# Mutating a minibinder against the At5g47260 NB-ARC domain

The target is the NB-ARC domain of the probable disease resistance protein At5g47260 from Arabidopsis thaliana.

Target sequence: HRALPPLVIKMPPIQLTVSQAKLLDTAWARLMDINVGTLGIYGRGGVGKTTLLTKLRNKLLVDAFGLVIFVVVGFEEVESIQDEIGKRLGLQWRRETKERKAAEILAVLKEKRFVLLLDGIQRELDLEEIGVPFPSRDNGCKIVFTTQSLEACDESKWVDAKVEITCLSPEEAWDLFQETVGENTLRSHQDIPKLARVVASTCRGLPLALNLIGEAMSGKRTVREWRYTIHVLASSTAEFPDMEDGTLPILKSIYDNMSDEIIRLCFLYCALFPENLDIGKEDLVNYWICEGILAKEDR

Starting binder sequence: SKTALDLMADLFMAKTPEEQAEKARELNEFLKKNGIPPERVRAQLTGVVNQFRDMGMEELAEKARLSLKAFMEEYRKQ

Computed backbone of the complex, before any changes:
């Protein structure tokens, strides 16, 4: 009996800018390079790492690349990854040690051309401990992962290529914010576009902040509502002027000073991980619309 | 109509342990009715915990972790 993903999602849109679309092309080109077995996607929280990984996975599924396994890494990284791989491979475990799981995984995967996508690793993985064959030119296998840990990407000898996601430029940030807020809101009062530019600039190019605040401000048609938002954001960023780059204080400000509606939206953005899916189990077009990957133009 | 994601969000937003248990029960009943394996919800909530931690939002990460715990507790009662 096949399970279907939830079909009705009020998903906040997560869009790529032009430079992020170029980043997807770069990541794809590196992944397809026969000399690259392991690709790391590095970036700070909220910059779109999971979105990029998801778009890569969906492109792999459309191209029918082979066996595609997507894992959200859990608290116990080795066993969490083993369990997800085992489920994807149809392995049934009653009371198995990590070593037995690794042996069974290896026995199946060594015969297959696979891509393993890992969202949220914290450190270099021991592939042998998990049971994953090392990717090589000879087997054509690939590993792609996301991390916030520079050490997992820069100091690991297991990574063949790295793609870094940075915050959006001011112009890209404004473009994204406008799309999220919507023209009806921006045109509702002659002073709102100016205030909206101030709000967008305060987000400092963080796509998550731009999307969360943009969604919250959609339909806010009074100057007072927009000025209040600026006041809240300015007060919070002033509290943490010496933070590394300001992105974390902005996210904390959103949490500390915004309504339950914003907290709920933040949860929904974080919960939009694709689960491990077979191509034959799902209507891929509907899945992509639910994930916001294929935008419906007239939404 | 509500989706599994909406019900997970309802569980995450619960203010009291009693509401949390109620929303966890509602989510489990939805999954059973629709033939959705509970492992899917476990994976998604785990991902949420990880992302909140990555963003330095420890209070939200803990709230998501407690939501996952409540979901699994109600699942085991079935």
């Amino acid at each position: 009996h096949r399970a279907l993903p939830p079909l009705v999602i009020k998903m906040p849109p997560i869009q790529l800018t032009v430079s992020q679309a170029k980043l997807l092309d770069t990541a794809w080109a590196r992944l397809m390079d026969i000399n690259v077995g392991t690709l790391g996607i590095y970036g700070r929280g909220g910059v779109g790492k999971t979105t990029l990984l998801t778009k890569l996975r969906n492109k792999l599924l459309v191209d029918a690349f082979g066996l595609v396994i997507f894992v959200v890494v859990g608290f116990e990284e080795v066993e969490s990854i083993q369990d997800e791989i085992g489920k994807r491979l149809g392995l049934q475990w009653r009371r198995e040690t990590k070593e037995r799981k690794a042996a069974e995984i290896l026995a199946v995967l060594k015969e297959k051309r696979f891509v393993l996508l890992l969202d949220g690793i914290q450190r270099e993985l021991d592939l042998e401990e998990i049971g994953v064959p090392f990717p090589s030119r000879d087997n054509g296998c690939k590993i792609v992962f996301t991390t916030q840990s520079l050490e997992a990407c820069d100091e690991s000898k297991w990574v063949d290529a790295k793609v870094e996601i940075t915050c959006l430029s001011p112009e890209e940030a404004w473009d994204l914010f406008q799309e999220t807020v919507g023209e009806n809101t921006l045109r509702s009062h002659q002073d709102i576009p100016k205030l909206a530019r101030v709000v967008a600039s305060t987000c400092r190019g963080l796509p998550l902040a731009l999307n969360l605040i943009g969604e919250a401000m959609s339909g806010k048609r009074t100057v007072r509502e927009w000025r209040y938002t600026i006041h809240v954001l300015a007060s919070s960023t002033a509290e943490f002027p010496d933070m590394e780059d300001g992105t974390l204080p902005i996210l904390k400000s959103i949490y500390d000073n915004m309504s339950d509606e914003i907290i709920r939206l933040c949860f929904l953005y974080c919960a939009l991980f694709p689960e491990n899916l077979d191509i034959g189990k799902e209507d891929l077009v509907n899945y992509w619309i639910c994930e916001g990957i294929l935008a419906k133009e007239d939404r | 109509s509500k989706t599994a994601l909406d019900l997970m969000a309802d569980l995450f937003m619960a203010k009291t342990p009693e509401e949390q248990a109620e929303k966890a029960r509602e989510l489990n009943e939805f999954l059973k009715k629709n033939g959705i394996p509970p492992e899917r919800v476990r994976a998604q909530l785990t991902g949420v915990v990880n992302q909140f931690r990555d963003m330095g939002m420890e209070e939200l990460a803990e709230k998501a972790r407690l939501s996952l715990k409540a979901f699994m507790e109600e699942y085991r009662k079935q």

Every structure and every effect on binding described here comes from computational prediction, not from measurement.

## 1. Ala43→Val

Ala43, in binder helix 3, only grazes target Val72. After Ala43→Val, the binder is predicted to gain affinity over the starting design, and this variant becomes the incumbent. The pose shifts, but Val43 finds no lasting partner on the target, so its contacts do not explain the gain.

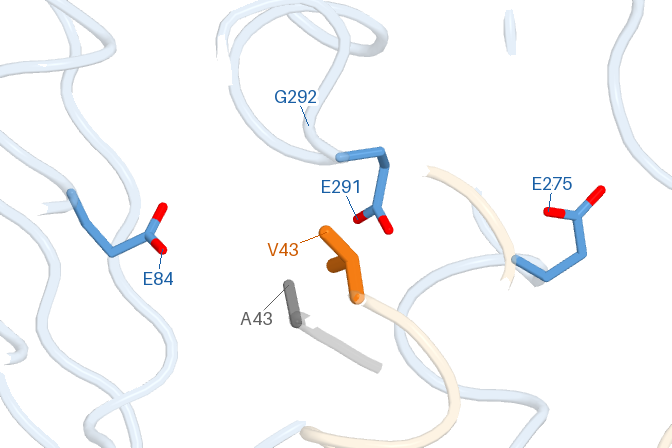
Ala43→Val, with the old side chain gray, the new one orange, and target Glu84, Glu275, Glu291 and Gly292 blue. Each close-up shows one of several predicted models, with close polar atoms joined by dashes; the text follows the consensus of the predictions, so the two can differ.

## 2. Asp6→Tyr

Asp6, in binder helix 1, makes a salt bridge and a backbone hydrogen bond with target Arg264. Per the model, Asp6→Tyr probably impairs recognition of the target, and the incumbent stays. The variant cannot be placed reliably. A bulky, neutral ring may suit this spot beside an arginine less well than a small acid.

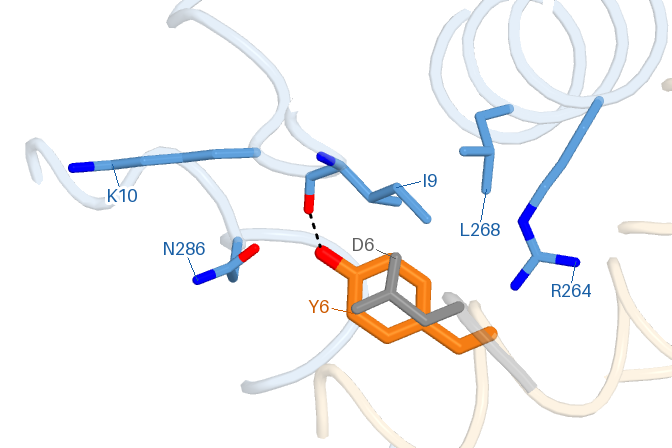
Asp6→Tyr, shown with target Ile9, Arg264 and Leu268.

## 3. Asp54→Glu

Asp54, in binder helix 3, forms a salt bridge with target Lys49 and both packs against and hydrogen-bonds to target Gln148. The binder with Asp54→Glu is expected to bind more avidly than the incumbent, and replaces it.

In a shifted pose, Glu54 keeps the salt bridge and packing without the hydrogen bonds, while binder Ala9 leaves target Leu268. The extra methylene may let the acid reach the lysine more comfortably.

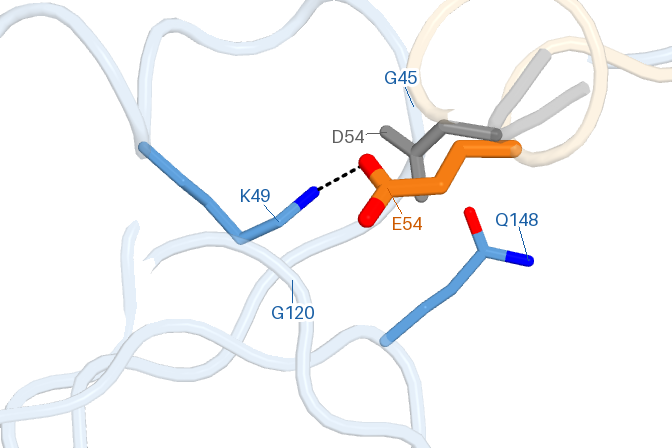
Asp54→Glu, shown with target Gly45, Lys49, Gly120 and Gln148.

## 4. Leu45→Lys

Leu45, in binder helix 3, rests against target Phe267. After Leu45→Lys, the binder shows a computed loss in affinity relative to the incumbent, so leucine stays. Lys45 hardly reaches the ring, which suggests that a charged side chain is a poor substitute for hydrophobic packing here.

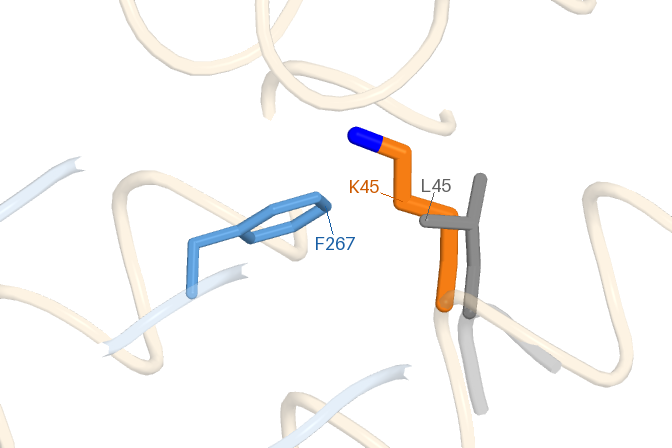
Leu45→Lys, shown with target Phe267.

## 5. Gln51→Val

Gln51, in binder helix 3, lies against target Cys270 and hydrogen-bonds to its backbone. Per the model, Gln51→Val probably impairs recognition severely, and the mutation is dropped. No dependable pose emerges. Valine lacks both the reach and the amide needed for that hydrogen bond, a plausible cause of the loss.

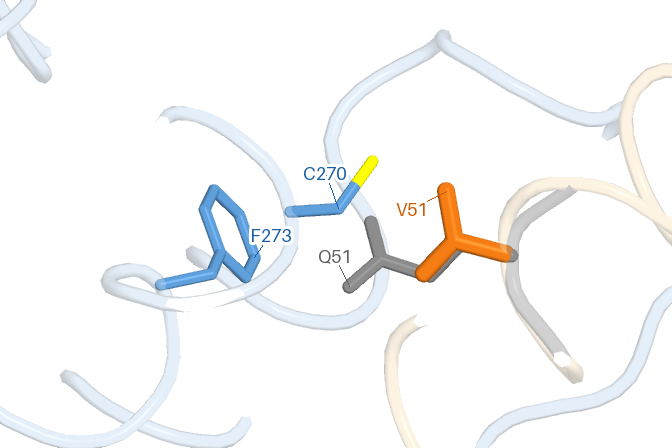
Gln51→Val laid onto the earlier design's pose, with target Cys270 and Phe273.

## 6. Ala4→Ser/Phe30→Ile/Glu54→Gly

Binder Ala4 (helix 1) and Phe30 (helix 2) have no stable target contacts, while Glu54 pairs with target Lys49 and leans on target Gln148. This variant is predicted to bind far less avidly than the incumbent and is discarded.

Its placement is uncertain. Glycine removes the acid and may weaken helix 3, and replacing Phe30 could disturb the binder's own fold, but the three effects cannot be separated.

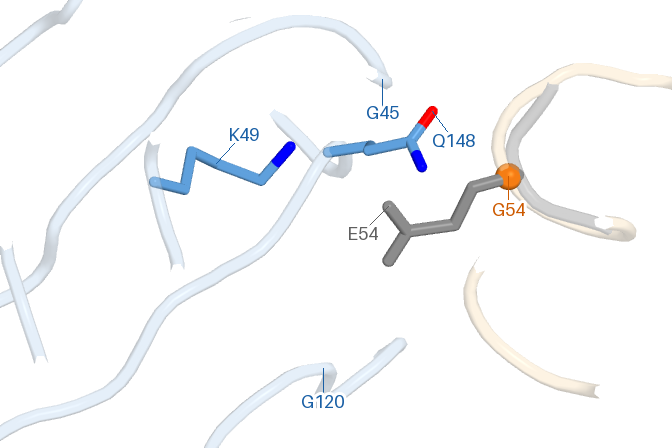
Glu54→Gly, shown with target Gly45, Lys49, Gly120 and Gln148.

## 7. Leu5→Arg/Arg40→Asp

Leu5, in binder helix 1, touches target Ile9 and Leu272, and Arg40, in helix 3, forms a salt bridge with target Glu275. After both mutations, the binder shows a modelled gain in affinity and becomes the incumbent.

The pose shifts. Arg5 packs against target Leu268 and hydrogen-bonds to its backbone, while Asp40 hydrogen-bonds to target Tyr287. Binder Gln44 moves its hydrogen bond from the backbone of target Ala271 to that of Leu272. Binder Asp6 loses its salt bridge, so that pairing appears dispensable. Arginine may help by combining a long nonpolar stem with a tip that donates hydrogen bonds, though this variant cannot divide the credit.

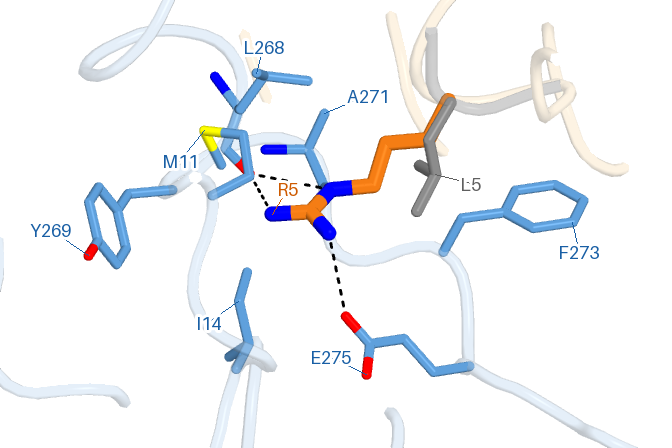
Leu5→Arg, with the old binder laid onto the new pose, and target Leu268, Ala271, Phe273 and Glu275.

## 8. Met8→Ala/Pro37→Met

Met8, in binder helix 1, sits against target Phe267 and Phe273, while Pro37, in a binder loop, has no consistent contact. Per the model, the pair probably enhances recognition greatly, and both mutations are carried forward.

Ala8 still touches both rings, and Met37 has no regular partner. Elsewhere, binder Thr3 meets target Glu275, binder Arg5 reaches target Ala271, and binder Asp40 forms a salt bridge with target Arg88, although binder Gln44 loses its hydrogen bond. A smaller residue 8 may let helix 1 settle better, or removing proline may free the loop.

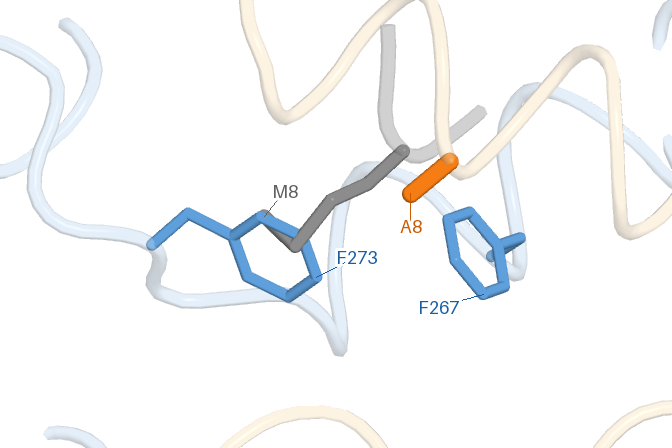
Met8→Ala, shown with target Phe267 and Phe273.

## 9. Leu45→Trp/Met57→Trp/Glu59→Asp

Binder Leu45 contacts target Phe267 and Phe273. Met57, in the loop after binder helix 3, touches target Leu251 and Cys266, and Glu59, in helix 4, packs against and hydrogen-bonds to target Tyr255. The binder with all three mutations is expected to bind more avidly than the incumbent and takes its place.

Trp45 keeps both aromatic partners, and Asp59 keeps the hydrogen bond. Trp57 spreads across target Leu208, Leu251, Ile254, Tyr255, Met258 and Cys266, and hydrogen-bonds to the Leu251 backbone. Binder Ile36 and Val41 gain contact with target Pro274, and binder Leu60 with target Met258, while binder Met55 leaves target Gly45 and Gly46. Fuller packing of a hydrophobic pocket by Trp57 is a likely contributor, but it is not tested alone.

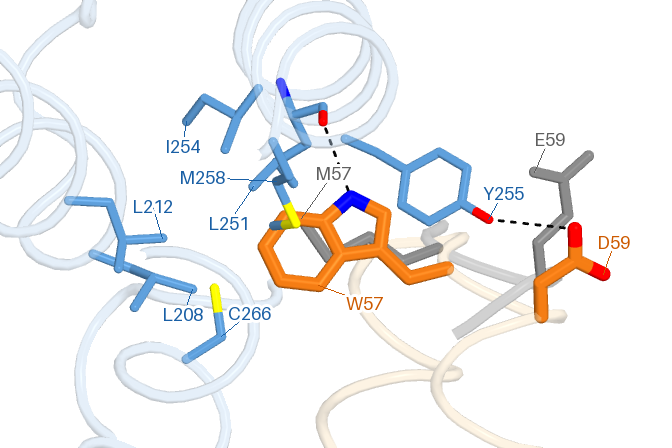
Met57→Trp/Glu59→Asp, shown with target Leu208, Leu251, Ile254, Tyr255, Met258 and Cys266.

## 10. Asp6→Phe/Ala8→Glu/Asp59→Lys

Binder Asp6 has a backbone hydrogen bond with target Arg264, Ala8 faces target Phe267 and Phe273, and Asp59 hydrogen-bonds to target Tyr255. After these mutations, predicted affinity falls far below that of the incumbent, which stays.

In a shifted pose, Phe6 lies on target Leu268, and binder Arg5 loses its hydrogen bond to that residue and its packing on target Leu268 and Ala271. Glu8 retains only target Phe267, and Lys59 scarcely meets target Tyr255. A charge against the aromatic patch and the lost hydrogen bonds could each contribute.

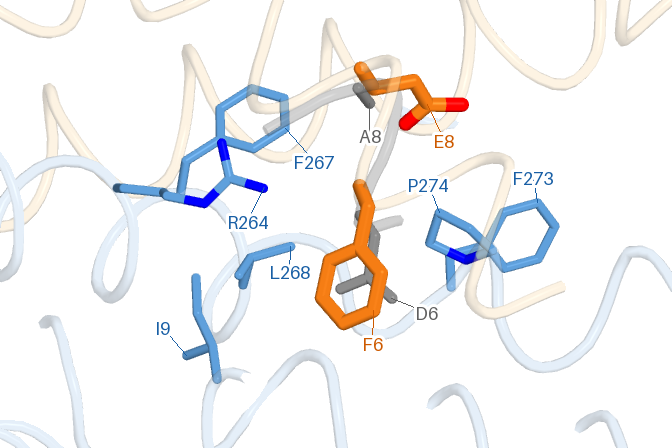
Asp6→Phe/Ala8→Glu, shown with target Arg264, Phe267, Leu268 and Phe273.

## 11. Lys33→Leu

Lys33, in binder helix 2, makes no persistent contact with the target. Per the model, Lys33→Leu probably leaves recognition about the same, and the incumbent is retained. Leu33 also stays off the interface, which may explain the indifference, although binder Val41 loses contact with target Pro274.

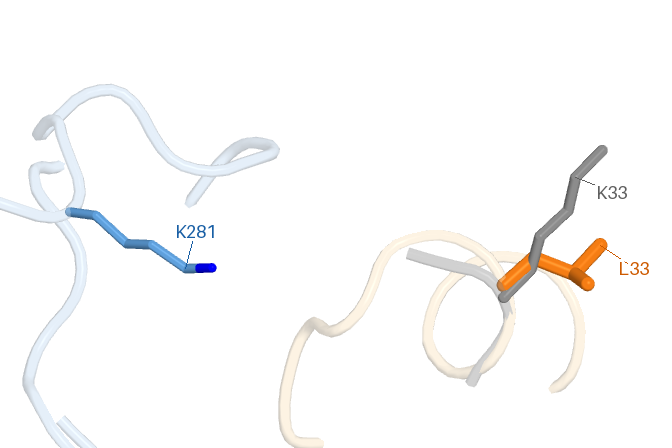
Lys33→Leu, shown with target Lys281.

## 12. Ala9→Val/Gln44→Tyr

Ala9, in binder helix 1, nestles among target Arg264, Phe267 and Leu268, and Gln44, in binder helix 3, meets target Ile9, Leu272 and Phe273. This variant is predicted to bind less avidly than the incumbent and is not kept.

Both new residues keep the same partners. However, binder Asp6 loses its backbone hydrogen bond and binder Ile36 and Val41 leave target Pro274, while new packing appears at target Gly45 and Tyr255. The added bulk may push neighboring parts of the interface apart.

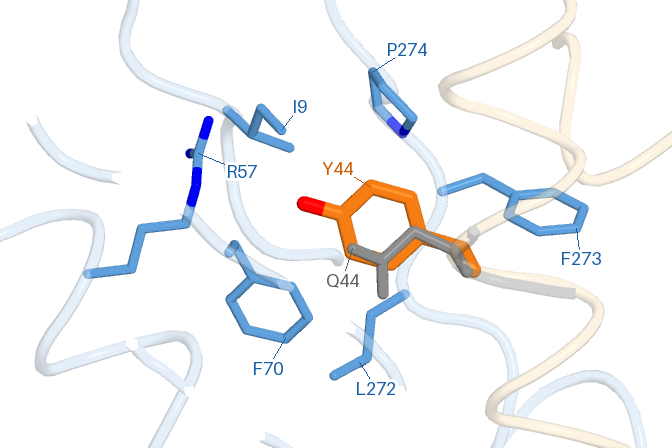
Gln44→Tyr, shown with target Ile9, Leu272, Phe273 and Pro274.

## 13. Arg42→Leu

Arg42, in binder helix 3, forms a salt bridge with target Glu84 but also lies near the like-charged target Lys87. After Arg42→Leu, the binder is expected to lose affinity, so arginine stays. Leu42 only brushes the lysine, and binder Val41 leaves target Pro274. The salt bridge seems to be worth more than relief from the nearby repulsion.

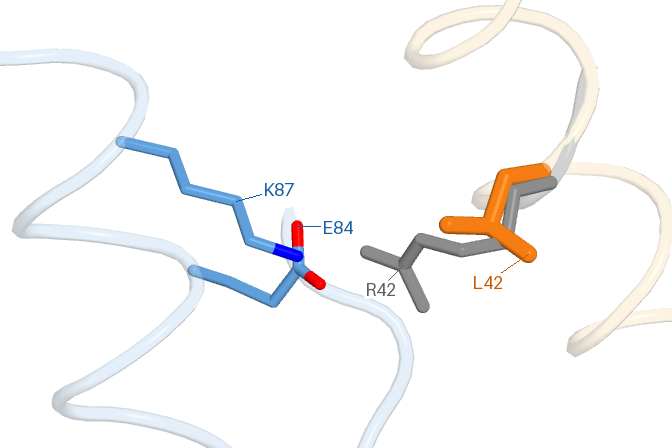
Arg42→Leu, shown with target Glu84 and Lys87.

## 14. Val43→Phe/Trp45→Ile

Binder Val43 now packs against target Phe70 and Val72, and binder Trp45 against target Phe267 and Phe273. Per the model, the two mutations probably impair recognition, and neither is adopted.

Phe43 keeps the same partners, whereas Ile45 has only marginal contact with target Phe267. Binder Ile36 leaves target Pro274, and binder Asp40 loses its salt bridge. Reduced packing at position 45 would fit the lysine result in variant 4, though Phe43 may also play a part.

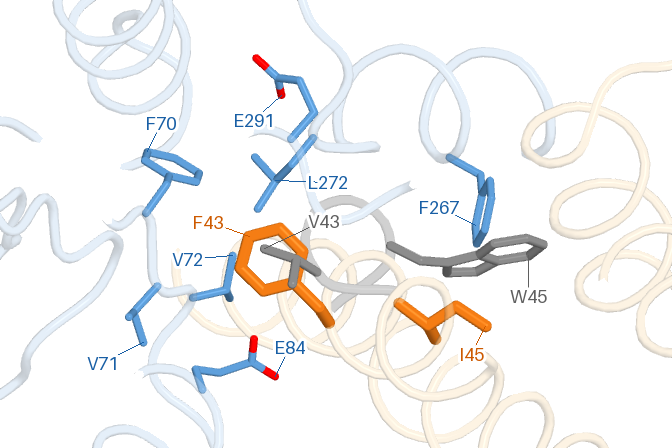
Val43→Phe/Trp45→Ile, shown with target Phe70, Val72, Phe267 and Leu272.

## 15. Phe12→Trp/Gly35→Leu

Phe12, in binder helix 1, lies against target Ile263 and Phe267, while Gly35, in a binder loop, has no lasting target contact. The binder with both mutations is predicted to bind far less avidly than the incumbent and is set aside. With no trustworthy pose, the cause remains open: tryptophan may be too large for the site, or the loop may need glycine's flexibility.

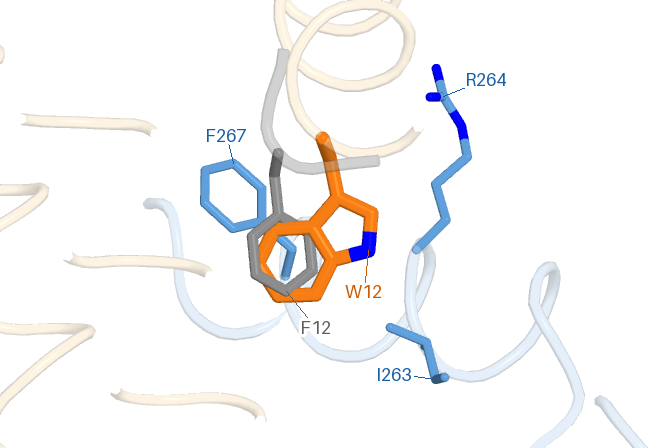
Phe12→Trp laid onto the earlier design's pose, with target Ile263, Arg264 and Phe267.

## 16. Asn34→Asp/Gly35→Met

Asn34, at the end of binder helix 2, just skims target Asn276, and binder Gly35 has no regular target partner. After these mutations, the binder shows a computed loss in affinity, and the incumbent stands.

Neither new residue engages the target steadily. Binder Ile36 and Val41 leave target Pro274, and binder Arg5 trades packing on target Ala271 for that proline. Replacing glycine may reshape the loop, consistent with variant 15, but neither variant isolates that change.

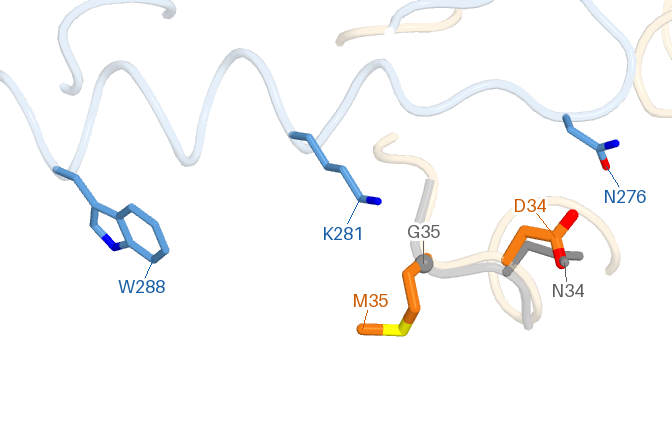
Asn34→Asp/Gly35→Met, shown with target Asn276, Lys281 and Trp288.

## 17. Arg5→Leu

Binder Arg5 packs against target Pro12, Leu268, Ala271 and Phe273, and hydrogen-bonds to the backbones of Leu268 and Ala271. Per the model, restoring leucine probably impairs recognition, so arginine stays.

Leu5 touches target Ile9 and Leu268, but its side chain cannot form hydrogen bonds, and binder Ile36 and Val41 leave target Pro274. This single reversal supports a contribution from Arg5 itself, probably through its hold on the target backbone.

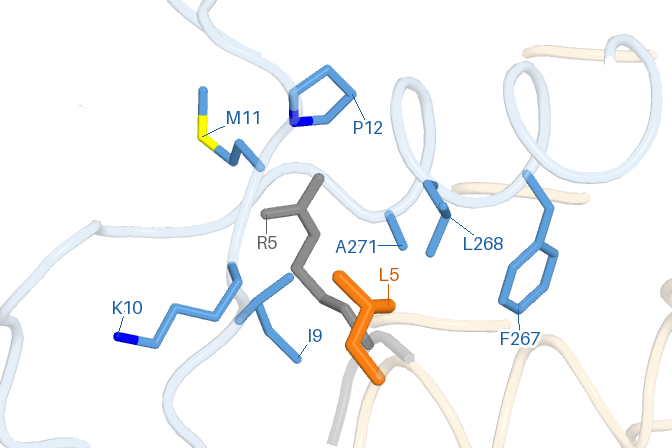
Arg5→Leu, shown with target Ile9, Pro12, Leu268 and Ala271.

## The final design

The best design overall is variant 9, which has a confidently modelled interface and is predicted to bind far better than the starting binder.

Final binder sequence: SKTARDLAADLFMAKTPEEQAEKARELNEFLKKNGIMPEDVRVQWTGVVNQFREMGWEDLAEKARLSLKAFMEEYRKQ

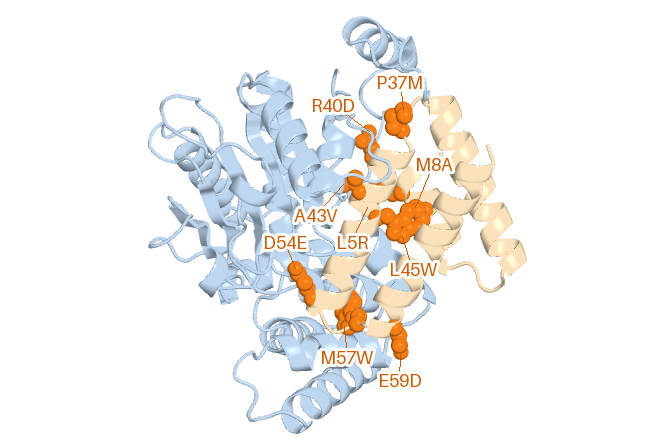
The whole final complex, with the target pale blue, the binder pale orange, and side chains that differ from the start as orange spheres.

## What this target wants from a binder

The predictions favor hydrophobic cover over target Phe267 and its neighbors, with small residues at binder positions 8 and 9 and aromatic ones at 12 and 45. They also favor tryptophan at binder position 57, in the pocket around target Leu251 and Tyr255. Most of these size preferences come from combined mutations and remain tentative.

Single mutations give firmer support to the polar positions. On the binder, the predictions favor Arg5 and Gln51 for hydrogen bonds to the target backbone, Arg42 opposite target Glu84, Glu54 opposite target Lys49, and aspartate over tyrosine at position 6. Valine is also preferred to alanine at binder position 43, which ends up against target Phe70 and Val72.

The predictions argue against removing those polar anchors or placing a charge against the aromatic patch at binder position 45. Less certainly, they disfavor a charge at position 8, added bulk at 9, 12 or 44, and replacement of the binder's loop residue Gly35.